Biochemist: The target is a thiol-disulfide isomerase from Pseudomonadota: MPEVSATRLRRQALKRLAVWAGAASLLPAAQAASFDLTRWPPSLAVPPLQAMDLQGKVWKLADLRGRAVLLNFWASWCEPCRAEMPTLQQLAEIYGPEKLVVLAINFREGPRRINQYVQATGMNLPVLLDPSGDIAKQWGANVFPTTILIDAEGRPRQRVRGEVDWTGREAAALVEPLLRR

The starting binder is a nanobody: DVQLVESGGGLVQAGGSLRLSCAASGFTFSDYSMYWGRQAPGKGREWVSGITRSGRNLAYASSVKGRFTISRDNAKNTLYLQMNNLKPEDTALYYCVKLKGKLVMIHPPPNLPFYWGQGTQVTVSS

Computed backbone of the complex, before any changes:
Amino acid sequence: MPEVSATRLRRQALKRLAVWAGAASLLPAAQAASFDLTRWPPSLAVPPLQAMDLQGKVWKLADLRGRAVLLNFWASWCEPCRAEMPTLQQLAEIYGPEKLVVLAINFREGPRRINQYVQATGMNLPVLLDPSGDIAKQWGANVFPTTILIDAEGRPRQRVRGEVDWTGREAAALVEPLLRR
Amino acid sequence: DVQLVESGGGLVQAGGSLRLSCAASGFTFSDYSMYWGRQAPGKGREWVSGITRSGRNLAYASSVKGRFTISRDNAKNTLYLQMNNLKPEDTALYYCVKLKGKLVMIHPPPNLPFYWGQGTQVTVSS
């Protein structure tokens, strides 16, 4: 079988490069805003966080100093919350529990509904209960998903509103500055 | 370019019905929750109804619950509002609303980034 000419190989390489460049240019700049990013308001007091998870463990934000924390506000009926949840799990695995804690704070659902969701999806993040919705209110989570980015000193830095691919380059840029040096 | 174009407004007698449509373009419509808002003369904007991207979860303001029905056709990139038993208090400019980001509004938010259409006027006479 004769060798493919250098011209044919260059054309295949250019097609692959064009596809990658084309795919990057096809990412909608306006649609790349699948989320809205705002700074945590400097004048807003930092609420406490204390909540029970599905297993009965009590989580306190004050106990998490030394690790970056993501507070993810979600509900099982929230379609964009469900879409991003696997990427949050992957993010937690990438950094490990000594560097990053991801807490999935469930908005006003009972443990039965939440357990059904967890079993159906294989979700393995800590799920904190917010049955009154007061935690979501205190942290300004009036749309879902909302993710509060908290640095290793316990200071909230940013609010992310909307679905994120937490394994993507944009998410790395948000999370890396939160980590302990 | 996000475009939201409302239609179906008009003048109707109290007790009558109208169906509003919103043609959406410039984004993947089926990936987003959609909303109707309205603004009565001399008043602020008011949330009316919302629908999740699959259409499985619906929400209504108490003032319209039982009278209005939100729906969507993802194949046609169209949002609908069926308005029955209209009252003079329903007189407003009605807007199709998209939030910036793939998210679900759980409270009427005063300061979220929105994209609003041009609106379609609904006038309900006594």
């Amino acid at each position: 079988m004769p060798e493919v000419s250098a011209t044919r190989l260059r054309r295949q390489a250019l097609k692959r490069l064009a596809v990658w460049a084309g795919a990057a240019s096809l990412l909608p700049a306006a649609q790349a805003a699948s989320f809205d990013l705002t700074r945590w308001p400097p004048s807003l007091a930092v609420p406490p966080l204390q909540a029970m998870d599905l297993q009965g463990k009590v989580w306190k934000l004050a106990d998490l100093r030394g690790r970056a924390v993501l507070l993810n506000f979600w509900a099982s009926w929230c379609e964009p919350c469900r879409a991003e949840m696997p990427t949050l799990q992957q993010l937690a695995e990438i950094y490990g529990p000594e560097k990053l804690v991801v807490l999935a704070i469930n908005f006003r659902e009972g443990p039965r509904r939440i357990n059904q969701y967890v079993q159906a999806t294989g979700m393995n993040l800590p799920v904190l209960l917010d049955p009154s919705g007061d935690i979501a209110k205190q942290w300004g989570a009036n749309v879902f998903p909302t993710t509060i980015l908290i640095d290793a000193e316990g200071r909230p830095r940013q609010r992310v509103r909307g679905e994120v691919d937490w394994t993507g380059r944009e998410a790395a840029a948000l999370v890396e500055p939160l980590l302990r040096r | 370019d996000v475009q939201l174009v409302e239609s179906g407004g008009g003048l109707v007698q109290a007790g009558g019905s109208l169906r509003l449509s919103c043609a959406a373009s410039g984004f993947t419509f089926s990936d987003y929750s959609m909303y109707w808002g309205r603004q009565a003369p001399g008043k602020g904007r008011e949330w009316v109804s919302g629908i999740t991207r699959s259409g499985r979860n619906l929400a209504y303001a108490s003032s319209v619950k039982g009278r209005f029905t939100i729906s969507r056709d993802n194949a046609k990139n169209t949002l609908y509002l069926q308005m029955n038993n209209l009252k003079p208090e329903d007189t407003a400019l009605y807007y199709c609303v998209k939030l910036k980001g793939k998210l679900v509004m759980i409270h009427p938010p005063p300061n979220l980034p929105f994209y609003w259409g041009q609106g379609t006027q609904v006038t309900v006479s006594s």

Where do they meet?

Structural biologist: On the target's W77 to P80 stretch, F107, N142 to P145, R161 to E163 and A33 to D36. Numbering is sequential, without an antibody scheme. All structures and outcomes here are model predictions, plausible but unmeasured.

Biochemist: Substitutions are always in the binder, and the residues they contact are the target's. Round one is G101I+V104I+I106N, all in CDR3. G101 grazes A33 to F35. V104 rests on W77 and P80, and I106 on W77, F107, N142 and F144; their backbones hydrogen-bond to F144 and N142 respectively. Is predicted binding stronger than the reference's, meaning our best design so far?

Structural biologist: No, predicted binding weakens sharply, and no reliable pose emerges. Polar asparagine may suit that aromatic patch poorly, but the substitutions cannot be separated.

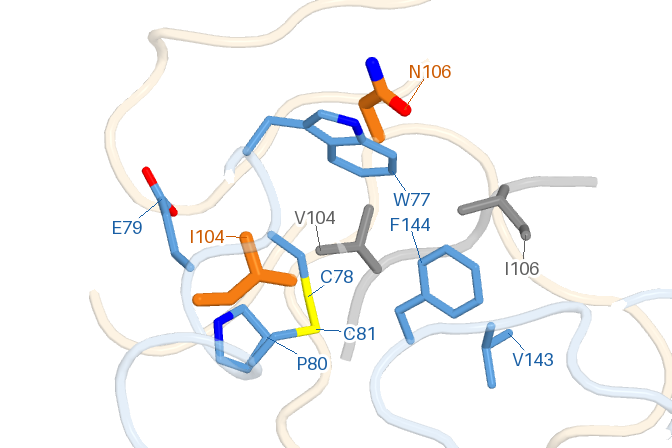
V104I and I106N overlaid on the reference pose near W77, P80 and F144, with old side chains gray, new ones orange and target residues blue. These views use one predicted model apiece and draw its polar contacts as dashes; only those that persist from model to model count as bonds in the text.

Biochemist: CDR2's S54 hydrogen-bonds to E79, K102 pairs its backbone with S34 and E163, and P113 brushes D36. True or false: S54I+K102N+P113T strengthens predicted binding.

Structural biologist: False; it gets much weaker, with no trustworthy pose. Isoleucine cannot make serine's side-chain hydrogen bond, which may contribute.

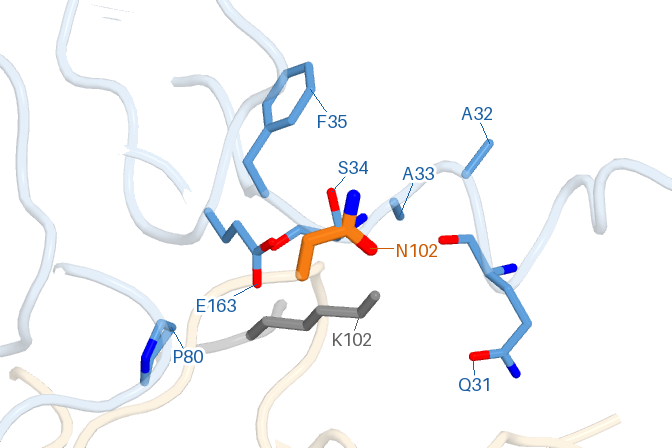
K102N overlaid on the reference pose near S34 and E163.

Biochemist: CDR1's Y32 hydrogen-bonds to Q31. T52 skims E79, K100 skims A33 and D36, and P113 lies by D36. What is the expected affinity change for Y32N+T52I+K100R+P113E?

Structural biologist: A large decrease, leaving the placement uncertain. The new glutamate could repel D36.

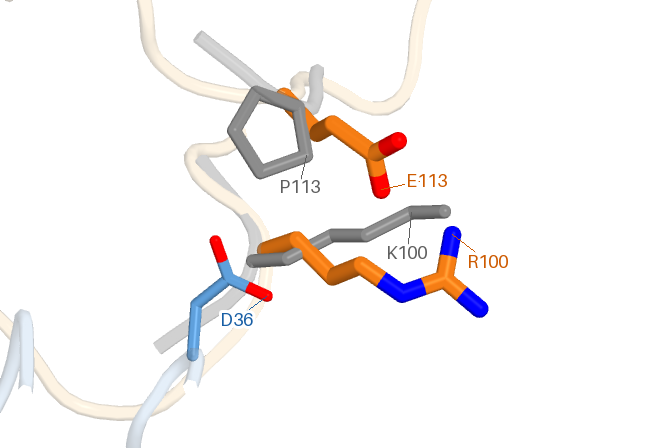
K100R and P113E overlaid on the reference pose beside D36.

Biochemist: R53 packs against E79 and P80 and forms salt bridges with E79 and E163. F27, T52 and N57 only graze Q31, E79 and W77 respectively. Does F27W+T52V+R53Y+N57T improve predicted binding?

Structural biologist: No, it weakens greatly, without a dependable pose. I suspect the loss of positive charge between the glutamates.

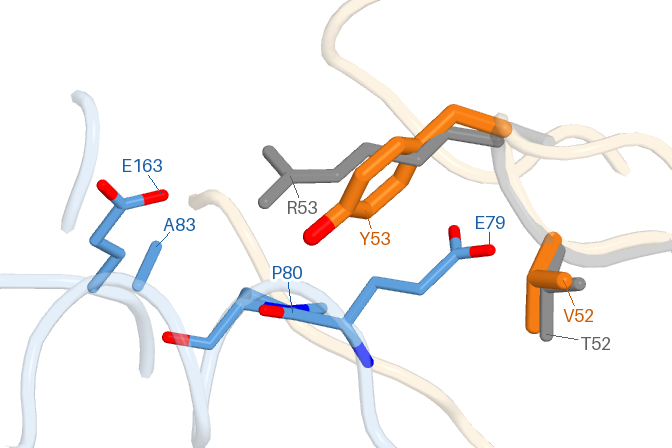
R53Y and T52V overlaid on the reference pose near E79, P80 and E163.

Biochemist: S54 bonds to E79, I106 occupies the aromatic patch, N57 brushes W77 and P109 brushes N142. True or false: S54G+N57S+I106L+P109N strengthens predicted binding.

Structural biologist: False; it falls steeply, and the pose is doubtful. Leucine stays hydrophobic, so its shape or the accompanying substitutions may be responsible.

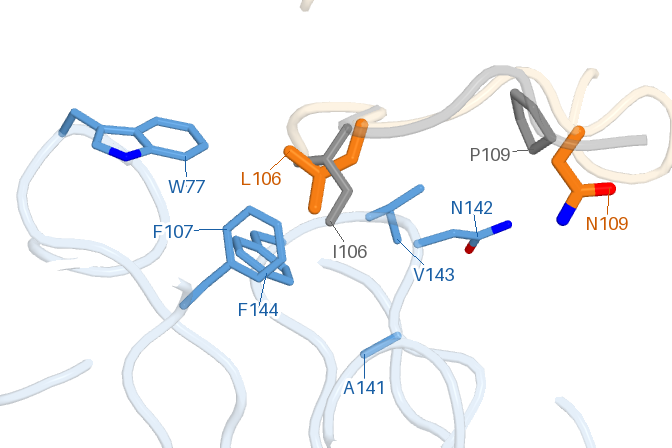
I106L and P109N near W77, F107, N142 and F144.

Biochemist: K102 holds S34 and E163, I106 meets the aromatics, and L103 and L112 cover V143 and R161, with L103 also reaching G162. What is the expected change for K102H+L103K+I106Y+L112V?

Structural biologist: A large decrease, with no convincing pose. Lysine may be repelled by R161, and tyrosine may crowd the patch.

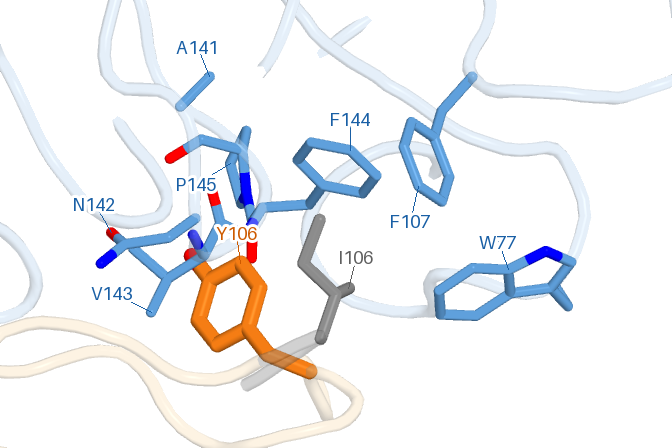
I106Y overlaid on the reference pose near W77, F107 and F144.

Biochemist: F27L+N57Q+L103Q+I106V alters the light contacts with Q31 and W77, plus the packing around V143 and F144. Is predicted binding stronger?

Structural biologist: No, far weaker, and the model cannot place it reliably. Glutamine and valine both reduce hydrophobic character at the core, a plausible cost.

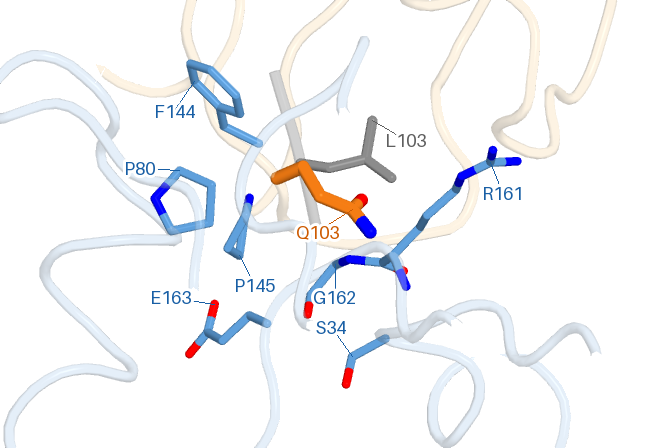
L103Q overlaid on the reference pose near F144, R161 and G162.

Biochemist: R53 bridges E79 and E163, while V104 rests on W77 and P80. True or false: R53D+V104I strengthens predicted binding.

Structural biologist: False; it drops heavily, with no credible pose. Aspartate beside those glutamates probably turns attraction into repulsion.

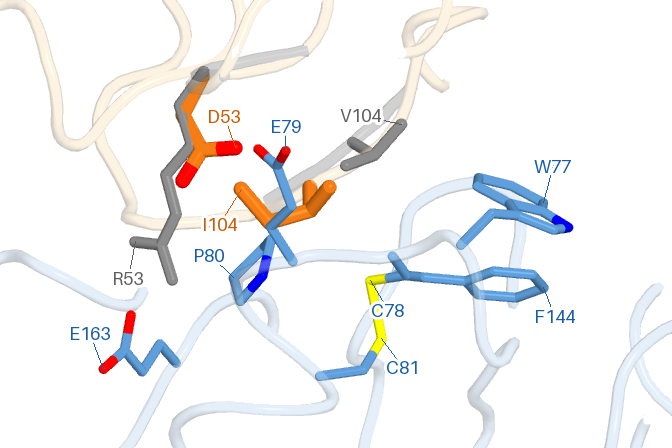
V104I and R53D overlaid on the reference pose near W77, E79, P80 and E163.

Biochemist: S54 hydrogen-bonds to E79, and L103 lies against V143, R161 and G162. What is the expected change for S54R+L103A?

Structural biologist: An increase, so this becomes the reference. R54 packs against E79 without the old hydrogen bonds. A103 keeps V143, which the binder's I106 now reaches too. Alanine may let the loop settle closer, or arginine may suit the acidic surroundings, though it forms no salt bridge.

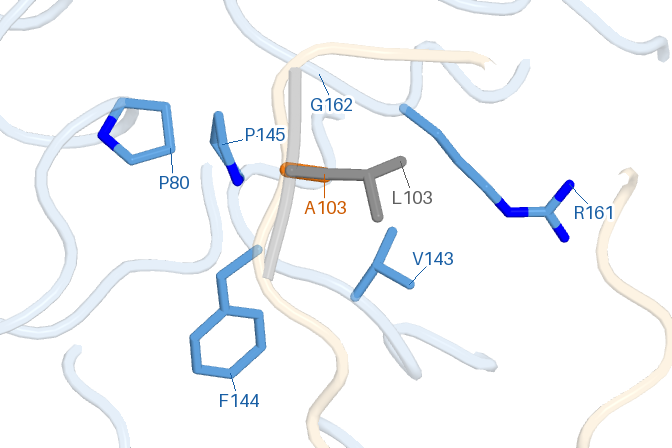
L103A near V143, R161 and G162.

Biochemist: V104 sits on W77 and P80, P110 touches N142, and P109 has no lasting contact. Does V104I+P109G+P110A beat the new reference in predicted binding?

Structural biologist: Yes, stronger binding is predicted, and all three carry forward. I104 adds C78 and keeps its backbone bond to F144, while G109 and A110 make no stable contact. The pose shifts: L99 gains V143, R53 loses its E163 salt bridge, and L112 leaves R161. Isoleucine may fill the space better, or removing prolines may relax the loop. The earlier losses involving V104I therefore probably came from its companions.

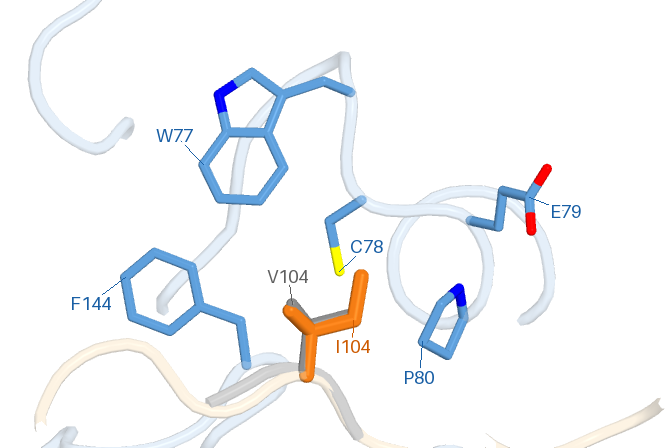
V104I near W77, C78, P80 and F144.

Biochemist: K102 still holds S34 and E163, I106 packs into the aromatic patch and bonds to N142, and L112 touches N142 and V143. True or false: K102R+I106P+L112I strengthens predicted binding.

Structural biologist: False; it gets much weaker, with no reliable pose. Proline lacks a backbone NH, so it could disrupt the pairing with N142.

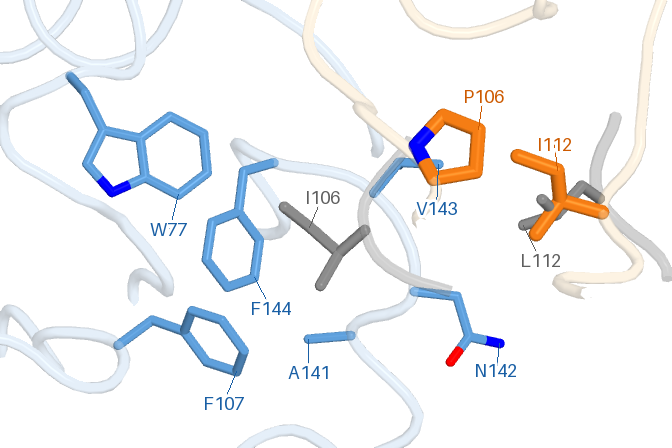
I106P and L112I overlaid on the reference pose near W77, N142, V143 and F144.

Biochemist: L112 lies on N142 and V143, whereas the binder's S33, A59 and F114 have no persistent contacts. What is the expected change for S33A+A59W+L112I+F114T?

Structural biologist: An increase, giving a new reference. I112 packs against D36, V143 and R161; the other three still lack steady contacts. The pose moves again. R53 trades its E79 salt bridge for E163 and gains P80 and a backbone bond to E79, while L99 and A103 stop packing against V143. Isoleucine's shape may help, but so might indirect effects of the others.

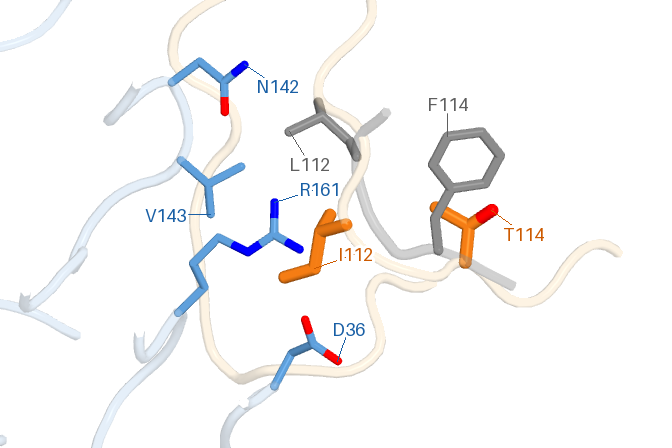
L112I and F114T near D36, V143 and R161.

Biochemist: R54 leans on E79, and I112 on D36, V143 and R161. G101 grazes S34, F35 and R161, and A103 grazes P80, V143 to P145 and G162. Does R54K+G101S+A103V+I112E improve predicted binding?

Structural biologist: No, it weakens markedly, and the pose is unreliable. Glutamate probably fits poorly against V143 and acidic D36, despite nearby R161.

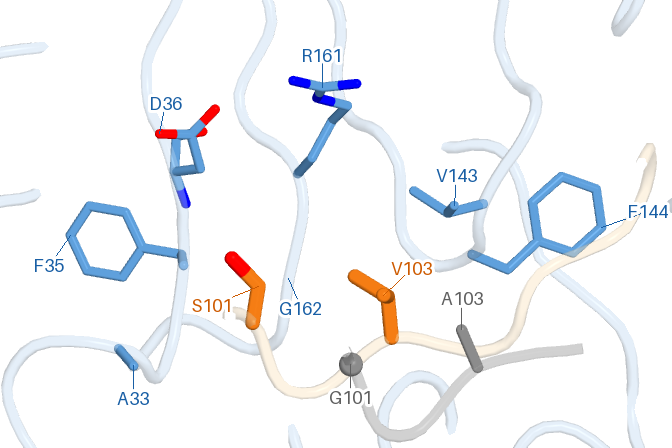
A103V and G101S near F35, V143, R161 and G162.

Biochemist: A103 and I112 both border V143. True or false: A103D+I112Q strengthens predicted binding.

Structural biologist: False; it falls a long way, with no dependable placement. Burying polar groups there probably costs their hydration with little return.

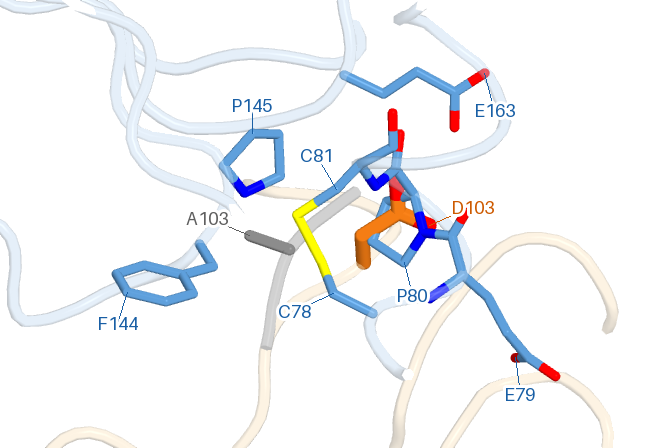
A103D overlaid on the reference pose near P80, F144 and E163.

Biochemist: K102 pairs with S34 and E163, while I104 touches C78 and P80 and bonds to F144. What is the expected change for K102W+I104P?

Structural biologist: A large decrease, without a credible pose. Proline could break the backbone bond to F144, and tryptophan may be too bulky.

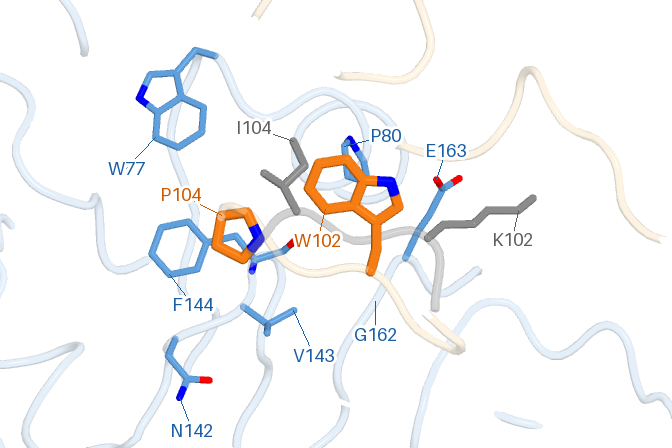
K102W and I104P overlaid on the reference pose near P80, F144 and E163.

Biochemist: R54Y+K102L+I104L changes the residues facing E79, E163 and P80 respectively. Is predicted binding stronger?

Structural biologist: No, much weaker, with the pose unresolved. Removing positive charges from this acidic area may matter, as may leucine's shape at 104.

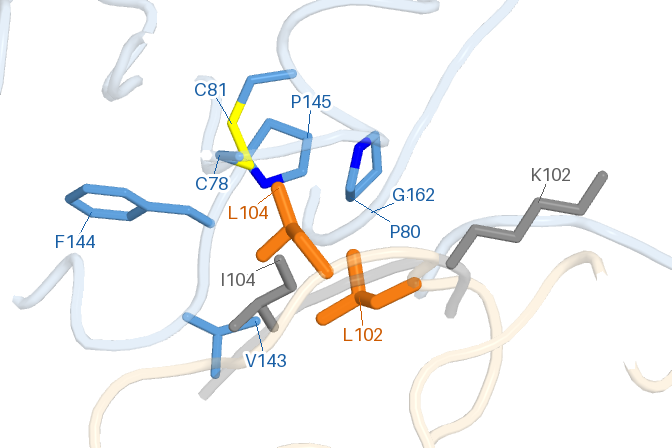
I104L and K102L overlaid on the reference pose near C78, P80 and F144.

Biochemist: G101 skims S34, F35 and R161, and K102 pairs with S34 and E163. True or false: G101W+K102N strengthens predicted binding.

Structural biologist: False; it gets far weaker, although a pose does emerge. W101 packs along S34 to D36, and N102 hydrogen-bonds to E163 but loses S34. R53 regains its E79 salt bridge and leaves P80, while K100 loses its packing and salt bridge with D36. Tryptophan may displace K100, so its new contacts come at a price.

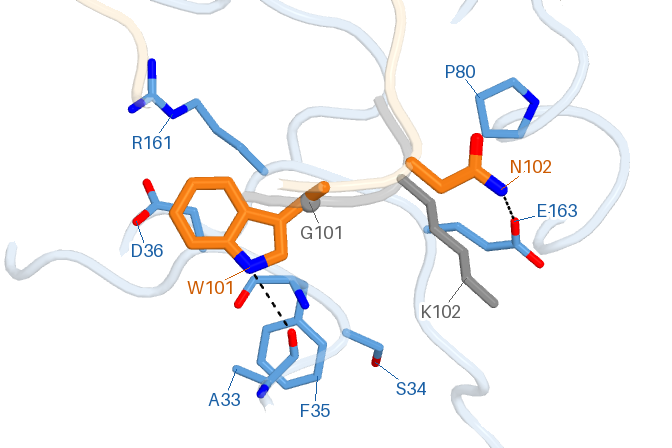
K102N and G101W near S34, F35, D36 and E163.

Biochemist: Which design comes out best?

Structural biologist: The round twelve design, carrying S33A+S54R+A59W+L103A+V104I+P109G+P110A+L112I+F114T. Its interface is confidently modelled, and its predicted binding is far better than the start's: DVQLVESGGGLVQAGGSLRLSCAASGFTFSDYAMYWGRQAPGKGREWVSGITRRGRNLWYASSVKGRFTISRDNAKNTLYLQMNNLKPEDTALYYCVKLKGKAIMIHPGANIPTYWGQGTQVTVSS

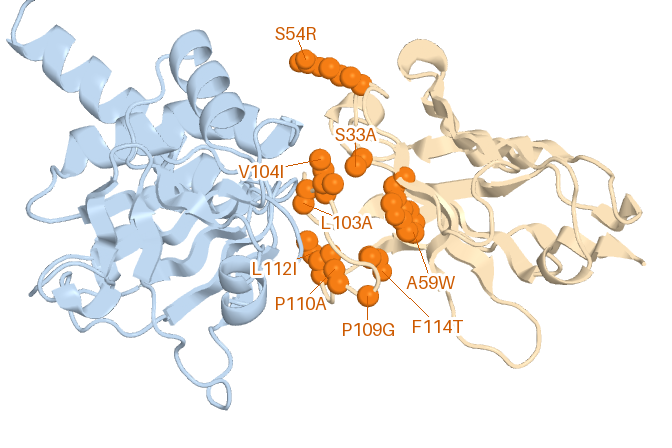
The final complex, with the target pale blue, the binder pale orange and the substituted side chains as orange spheres.

Biochemist: So what does this target want?

Structural biologist: The predictions favor a CDR3 that pairs its backbone with the target: 102 with S34 and E163, 104 with F144, and 106 with N142. They favor isoleucine at 104 against C78 and P80, at 106 against W77, F107 and F144, and at 112 against V143 and R161, with small residues at 101 and 103.

Around that core, positive side chains suit the target's acids: R53 by E163, R54 by E79, K100 by D36 and K102 by E163. The binder's N111 adds a hydrogen bond to R161, and P113 rests on D36.

They argue against proline at 104 or 106, polar side chains at 103, 106 or 112, bulk at 101, and losing the charge at 53. Since substitutions always come in groups, each preference remains an inference.